Student: The target is a Pseudomonas protein containing a DUF2158 domain, and the binder is an antibody Fv, with each chain numbered sequentially.

Target: MRNILKGDVVRLKSGGPLMTVGNLKEQRAILGFAASTFVLCQWFENEHIMEKWFDAAVLQPAGRDAKEKIRL

Starting binder: VH: EVQLQQSGAELVKPGASVKLSCTASGFTHSLSYYHWVKQRPEKGLEWIGRIEPKSGDKKYDPKFQDKATITADTSSNTAYLQLSSLTSEDTAVYYCAGTGSYYRMYWGQGTTLTVSS VL: DIQMTQSPASLSASVGETVTITCRASGNIGDYVAWYQQKQGKSPQLLVYNTFIEGDGVPSRFSGSGSGTQYSLKINSLQPEDFGSYYCQHTYDDPVTFGGGTKLEIK

Predicted complex (target, then binder):
Amino acid sequence: MRNILKGDVVRLKSGGPLMTVGNLKEQRAILGFAASTFVLCQWFENEHIMEKWFDAAVLQPAGRDAKEKIRL
Amino acid sequence: EVQLQQSGAELVKPGASVKLSCTASGFTHSLSYYHWVKQRPEKGLEWIGRIEPKSGDKKYDPKFQDKATITADTSSNTAYLQLSSLTSEDTAVYYCAGTGSYYRMYWGQGTTLTVSS
Amino acid sequence: DIQMTQSPASLSASVGETVTITCRASGNIGDYVAWYQQKQGKSPQLLVYNTFIEGDGVPSRFSGSGSGTQYSLKINSLQPEDFGSYYCQHTYDDPVTFGGGTKLEIK
Repeated sequence: MRNILKGDVVRLKSGGPLMTVGNLKEQRAILGFAASTFVLCQWFENEHIMEKWFDAAVLQPAGRDAKEKIRL
Repeated sequence: EVQLQQSGAELVKPGASVKLSCTASGFTHSLSYYHWVKQRPEKGLEWIGRIEPKSGDKKYDPKFQDKATITADTSSNTAYLQLSSLTSEDTAVYYCAGTGSYYRMYWGQGTTLTVSS
Repeated sequence: DIQMTQSPASLSASVGETVTITCRASGNIGDYVAWYQQKQGKSPQLLVYNTFIEGDGVPSRFSGSGSGTQYSLKINSLQPEDFGSYYCQHTYDDPVTFGGGTKLEIK
């Protein structure tokens, strides 16, 4: 079930910084690898914007404090 | 973990045929495809083709369509590459690679084929 | 069939430098690009697939990028163990073809 959307706040299931979803890409099965959703995540590290693609399967939702408070 | 063991080096004469093997061990249920890759001395990698052992589905690069035959035996977890009408252009190292749903790729150690009169 | 034109064919760099290897596809390949490292006398190893996704156990100094027909592999802070050959491969459709390779030599 794919419920991650552009603009969402996520983080790795193992922890780490909060990241903003900048894009999503569906990839079909290739080379015998299963089809997957990939998520372009953005965050700051020492005042530099960082950007990296992650498999959606390693991400979890994580709202901003204001968004999470509103959702509760 | 999956390991792929390839058959030993071959020295053959032009015009002959040869059948190379690649046997998987370990968590072989995680493998869906076997691929064969050719590498001539001081040349790059060339994809020959692939087979899905479960279905028998196979694909080839057109350059190898009349040269190579890929087969597999699911009971022994072994893929095969048969090369026919051998010439000096077939002298190369041949790699097998296994891929599956866990985004891991496993490589055999390579088999050196020398075609010499 | 889609052809991959890889450049440069050879490259020398010092430890600590950042290097970039590029591949151009003869047609759009939907970001279905893989990158491989092959050390002398060894089997190839997958570094990157789907243009951006690092393979299991691959150091973070390796990264892939690109879109359309132009793709790159970047190696940050080059280490002595990075010496070897590098290959791109499109994985868009069969046949999945390799680029011509880049031999990376460490000064």

Where is the site?

Tutor: It covers strand residues K25 to Q27, S36, F38 and K52 to D55, plus loop residues R28 and I30 to A34. All structures and binding effects here are inferred by computation, not observed.

Student: The starting binder has no reliable pose, so its contacts are unknown. Would it bind better or worse after VL N50->L/Q89->I/T91->M/Y92->L?

Tutor: Neither, it should be similar, so the parent sequence stays. VL L50 meets target Q27 and F38, and VL M91 meets target L31 and F33. VL L92 only grazes the loop, and VL I89 makes no lasting contact.

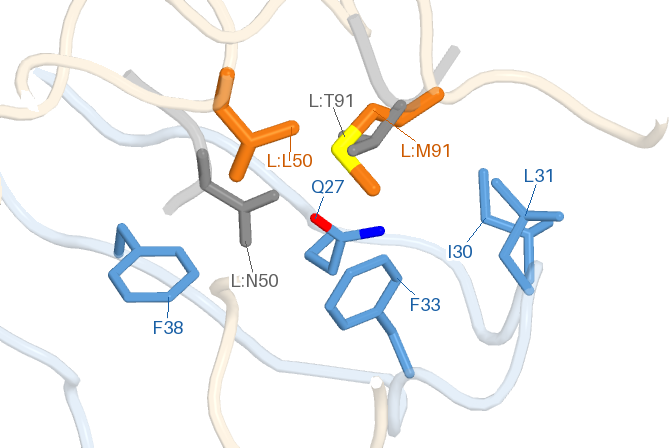
VL N50->L/T91->M near target Q27, L31, F33 and F38, with old side chains gray, new ones orange and target residues blue. These views use one predicted model apiece and draw its polar contacts as dashes; some don't hold up in repeat predictions, and the text doesn't count them.

Student: Would you expect VL G30->A/N50->H/I53->Y/D93->A to help it engage the target?

Tutor: No, it should hinder engagement. With neither binder reliably placed, contacts cannot explain why.

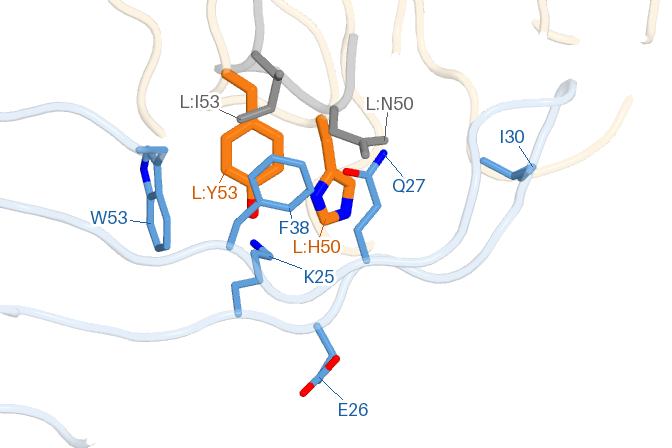
VL N50->H/I53->Y near target Q27, F38 and W53.

Student: After VH T99->V with VL N50->H/I53->M, how well does it bind?

Tutor: Probably better than before, and this becomes the parent sequence. VH V99 rests against target G32 and F33. VL H50 hydrogen-bonds to target Q27 and touches F38, while VL M53 lies against target F38, W53 and F54. Flexible methionine plausibly suits that aromatic patch, though no replacement earns the credit alone.

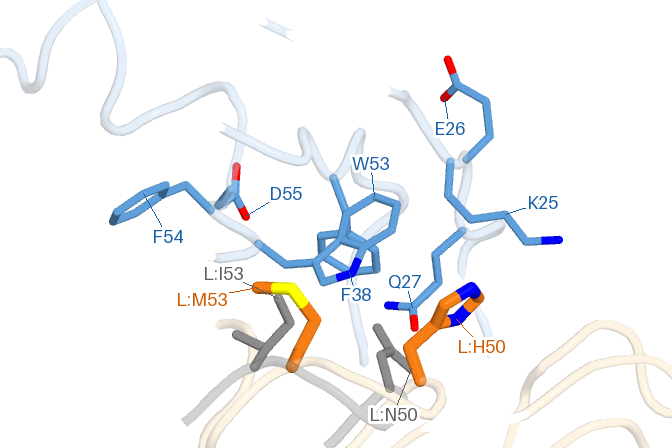
VL N50->H/I53->M near target Q27, F38, W53 and F54.

Student: VH V99, in CDR-H3, touches target G32 and F33. Is binding better or worse after V99->Y?

Tutor: Neither, it should be similar, so valine stays. Tyrosine contacts target L31 and F33, apparently finding room without adding benefit.

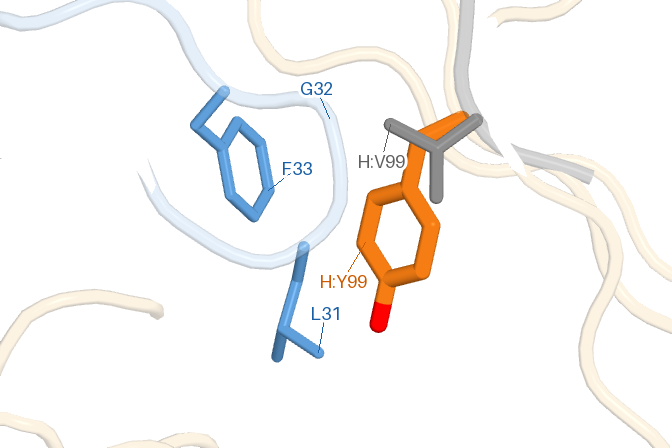
VH V99->Y near target L31, G32 and F33.

Student: Besides those VH V99 and VL H50 contacts, VH Y103 brushes target Q27, F33, S36 and F38, and VL Y92's backbone bonds to target R28. Would VH V99->L/Y103->F with VL H50->Q/Y92->V help?

Tutor: No, it should hinder engagement greatly. The pose becomes uncertain. Losing histidine's fit against target Q27 and F38 may contribute, but the causes are entangled.

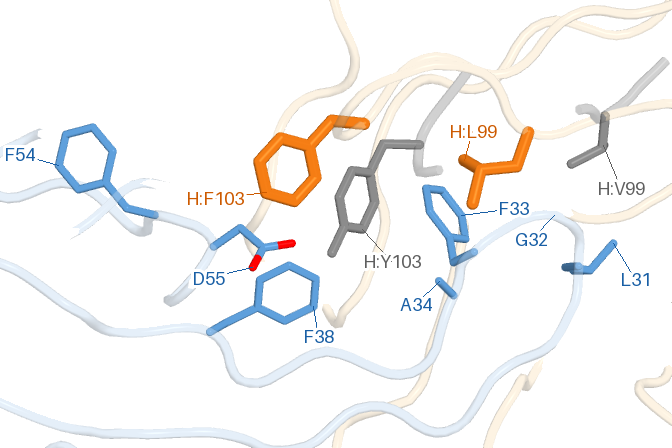
VH V99->L/Y103->F near target G32, F33 and F38.

Student: VL M53 lies on the aromatic patch. After VH Y103->D with VL M53->L/Y92->R, how well does it bind?

Tutor: Probably far less well, with no dependable pose. Branched leucine might fit the patch poorly, but either new charge could also matter.

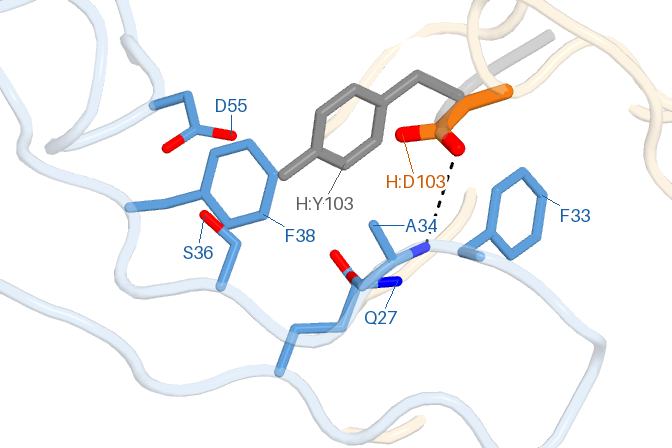
VH Y103->D near target F33, A34, S36 and F38.

Student: VH Y33 touches target L31 and G32, and VL V96 also touches L31. Is binding better or worse after VH Y33->L/Y103->F with VL M53->K/V96->Q?

Tutor: Much worse, the predictions suggest, and the placement is unresolved. Charged or polar groups replacing hydrophobic contacts could be costly, though none is isolated here.

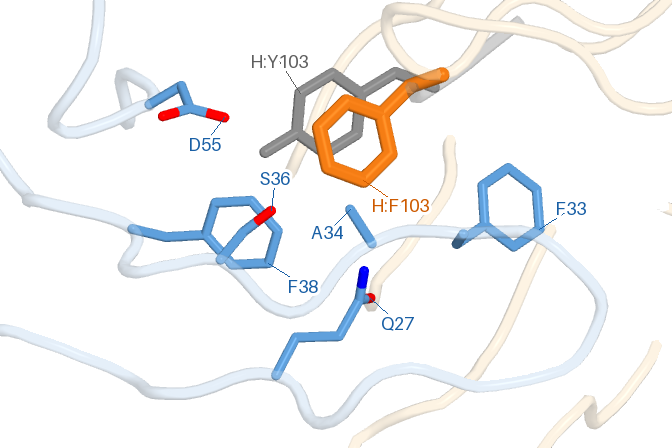
VH Y103->F, overlaid on the parent's pose, near target F33, S36 and F38.

Student: VL Y32, in CDR-L1, lies against target Q27, R28 and I30 and hydrogen-bonds to R28's backbone. Would you expect Y32->F to help?

Tutor: No, it should hinder engagement, and the pose loses its certainty. Only the hydroxyl is removed, so that hydrogen bond probably matters.

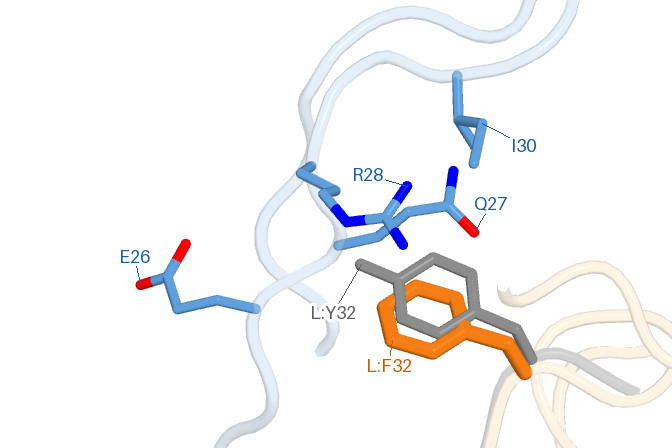
VL Y32->F, overlaid on the parent's pose, near target Q27, R28 and I30.

Student: VH Y103, in CDR-H3, only skims the target. After Y103->N, how well does it bind?

Tutor: Probably far better, and this is the new parent sequence. Asparagine sits against target F33 and hydrogen-bonds to A34's backbone, while VL Y49 also reaches F33. A small neutral amide seems to fit the loop more closely than a ring.

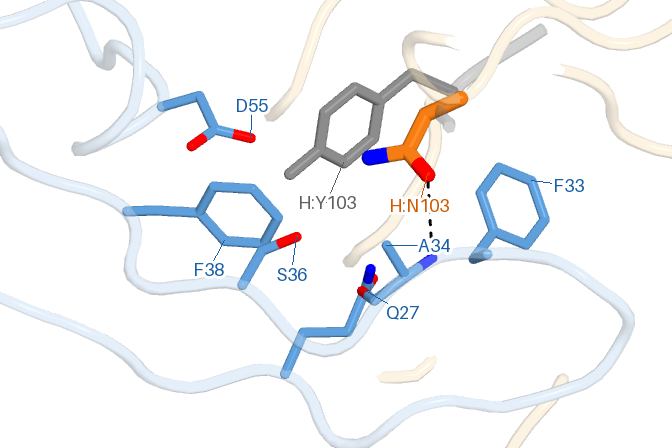
VH Y103->N near target F33, A34 and S36.

Student: VL V96, in CDR-L3, contacts target L31. Is binding better or worse after V96->T?

Tutor: Better, by prediction, so threonine is carried forward. It keeps the L31 contact, and VH N103 gains a hydrogen bond to target S36. The similarly shaped side chain may allow a subtle resettling.

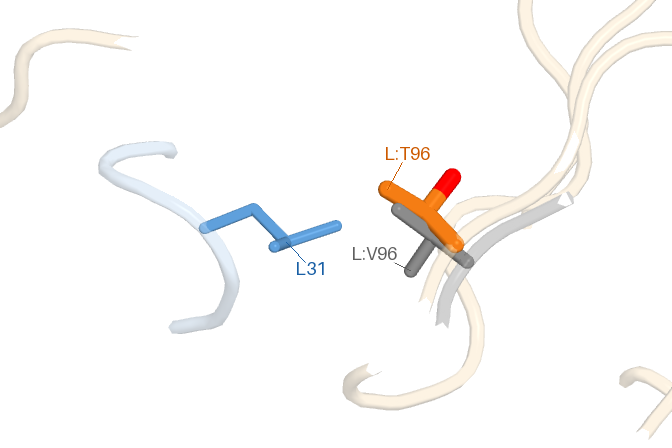
VL V96->T beside target L31.

Student: VL Y92 bonds to target R28 through its own backbone. Would Y92->I help?

Tutor: No, predicted engagement seems unaffected, and tyrosine stays. The bond survives, presumably because it needs no particular side chain, and VL D94 now touches target L31.

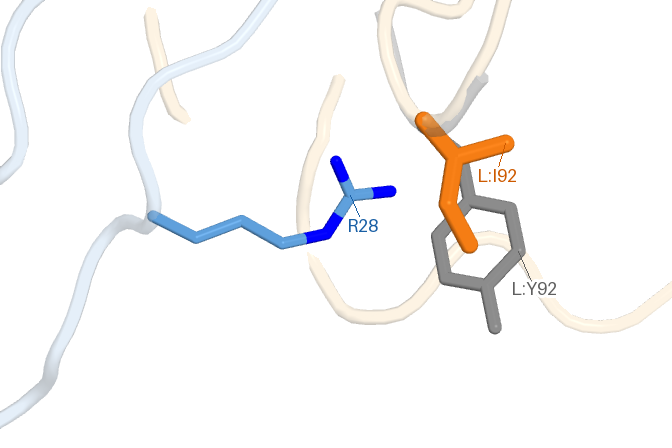
VL Y92->I beside target R28.

Student: VH V99 still meets target G32 and F33. After V99->P, how well does it bind?

Tutor: Probably less well. Proline keeps those contacts, but VH N103 loses its hold on target F33, A34 and S36. Proline's constrained backbone may reshape CDR-H3.

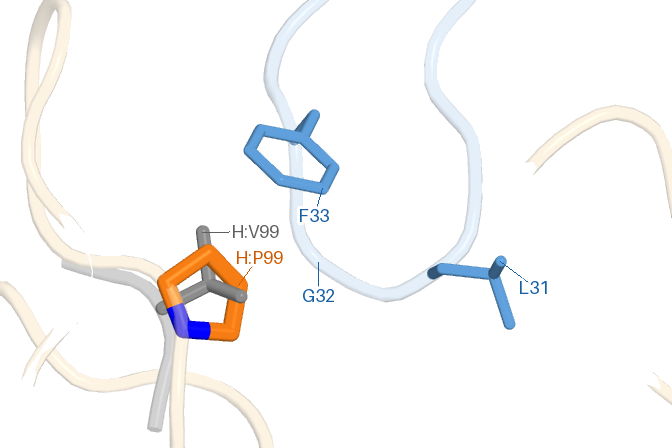
VH V99->P near target L31, G32 and F33.

Student: VL D93 lightly touches target I30 and L31. Is binding better or worse after D93->T?

Tutor: Worse, according to the prediction. Threonine grazes target R28 and I30. Losing negative charge near R28 might matter, but such faint contacts settle little.

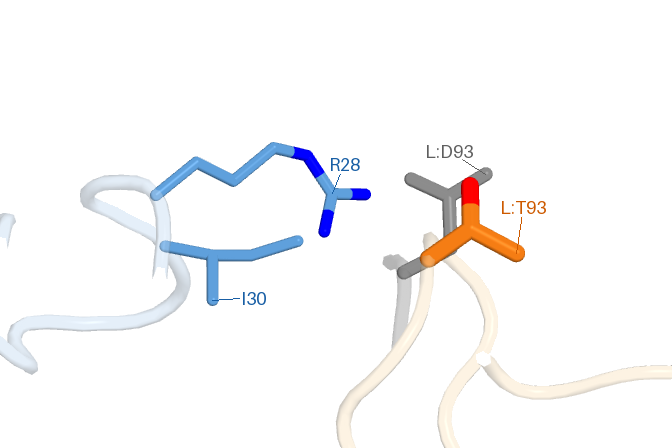
VL D93->T near target R28 and I30.

Student: VH E52, in CDR-H2, has no consistent target contact. Would you expect E52->D to help?

Tutor: No, engagement should be about the same, so glutamate stays. Aspartate also stays clear of the target, although VH S32 gains a hydrogen bond to target G32's backbone.

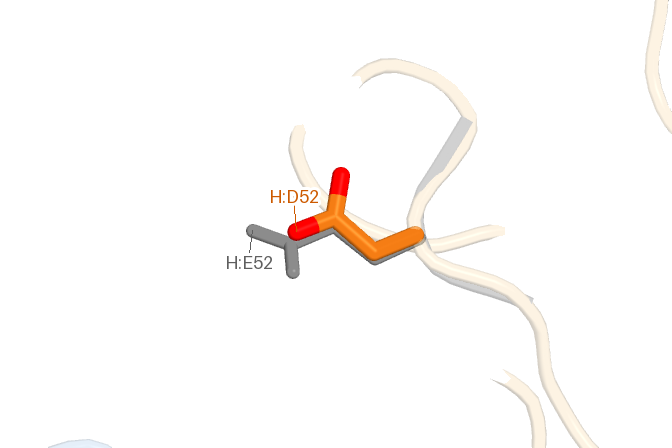
VH E52->D, with no target residue close enough to draw.

Student: VH S30 makes no stable contact, VH N103 bonds to target A34 and S36, VL H50 bonds to target E26 and Q27, and VL M53 covers the aromatic patch. After VH S30->T/N103->D with VL H50->N/M53->I, how well does it bind?

Tutor: Probably far less well. VH T30 stays out of contact, VH D103 and VL N50 touch the target without those hydrogen bonds, and VL I53 misses target F54. VL F52 also loses target K25 and F38. New contacts elsewhere apparently cannot compensate, though the blame cannot be divided.

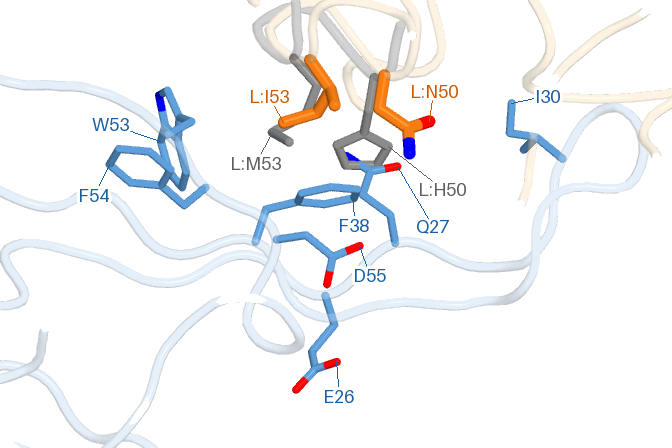
VL H50->N/M53->I near target E26, Q27, F38, W53 and F54.

Student: VL M53, in CDR-L2, touches target F38, W53 and F54. Is binding better or worse after M53->R alone?

Tutor: Much worse, as modelled, with no trustworthy pose. The patch probably accommodates a bulky charged group poorly.

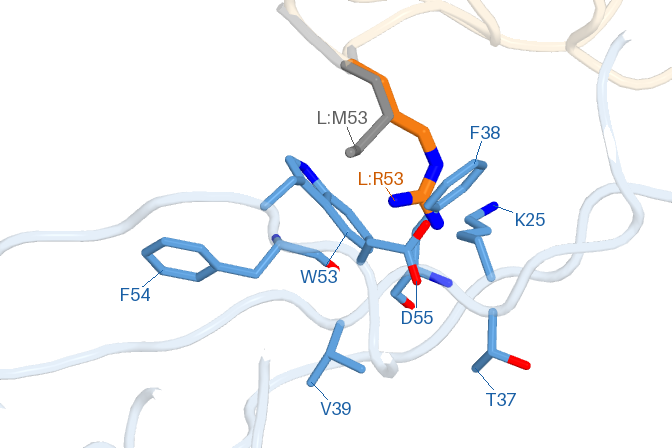
VL M53->R, overlaid on the parent's pose, near target F38, W53 and F54.

Student: VH Y33 touches target L31 and G32. In VL, G30 has no regular contact, D31 forms a salt bridge with target K25, and T91 touches target L31. Would VH Y33->W with VL G30->D/D31->Q/T91->R help?

Tutor: Yes, it should help, and all are kept. VL D30 takes over the salt bridge and adds a backbone hydrogen bond to K25, which VL Q31 touches and VL H50 now bonds to. VL R91 spans target L31 and F33, while VH W33 retains G32, though VL Y49 loses F33. A fuller grip on K25 may contribute, but the replacements are inseparable here.

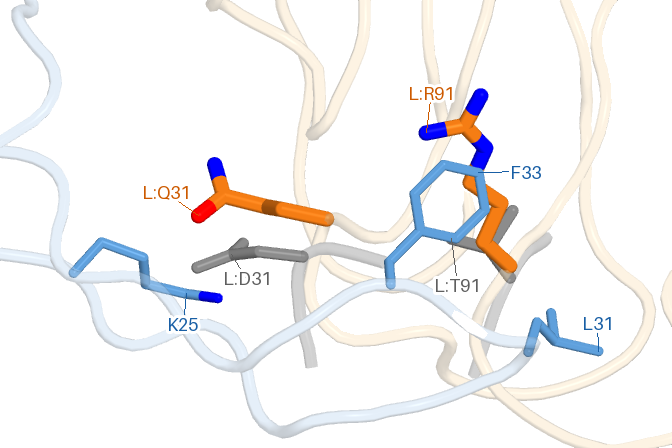
VL D31->Q/T91->R near target K25, L31 and F33.

Student: Which design is best overall?

Tutor: That last mutant, which has a confident modelled interface and is predicted to bind far better than the start.

Final binder: VH: EVQLQQSGAELVKPGASVKLSCTASGFTHSLSWYHWVKQRPEKGLEWIGRIEPKSGDKKYDPKFQDKATITADTSSNTAYLQLSSLTSEDTAVYYCAGVGSYNRMYWGQGTTLTVSS VL: DIQMTQSPASLSASVGETVTITCRASGNIDQYVAWYQQKQGKSPQLLVYHTFMEGDGVPSRFSGSGSGTQYSLKINSLQPEDFGSYYCQHRYDDPTTFGGGTKLEIK

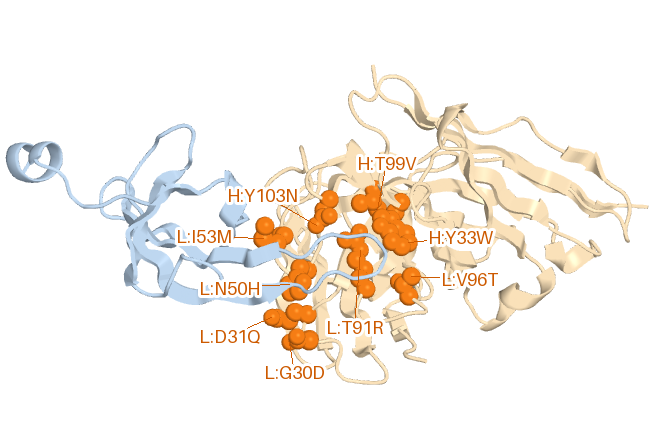
The final complex, with the target pale blue, the binder pale orange and side chains differing from the start as orange spheres.

Student: What does this target want from a binder?

Tutor: The predictions favor close packing around the target's L31 to F33, supplied by VH W33, H35, R50 and V99 and VL R91 and T96. Single replacements support a small neutral amide at VH 103 for target A34 and S36, a tyrosine at VL 32 for target R28's backbone, and threonine over valine at VL 96.

On the strands, they favor hydrophobic VL F52 and M53 against the aromatic patch, hydrogen-bonding VL H50 at target Q27, and acidic VL D30 and E54 opposite target K25 and K52, though most of these are not examined singly. VL 92 and VH 52 tolerate some change. The predictions argue against arginine at VL 53, proline at VH 99, threonine at VL 93, a return to tyrosine at VH 103, and removing VL Y32's hydroxyl.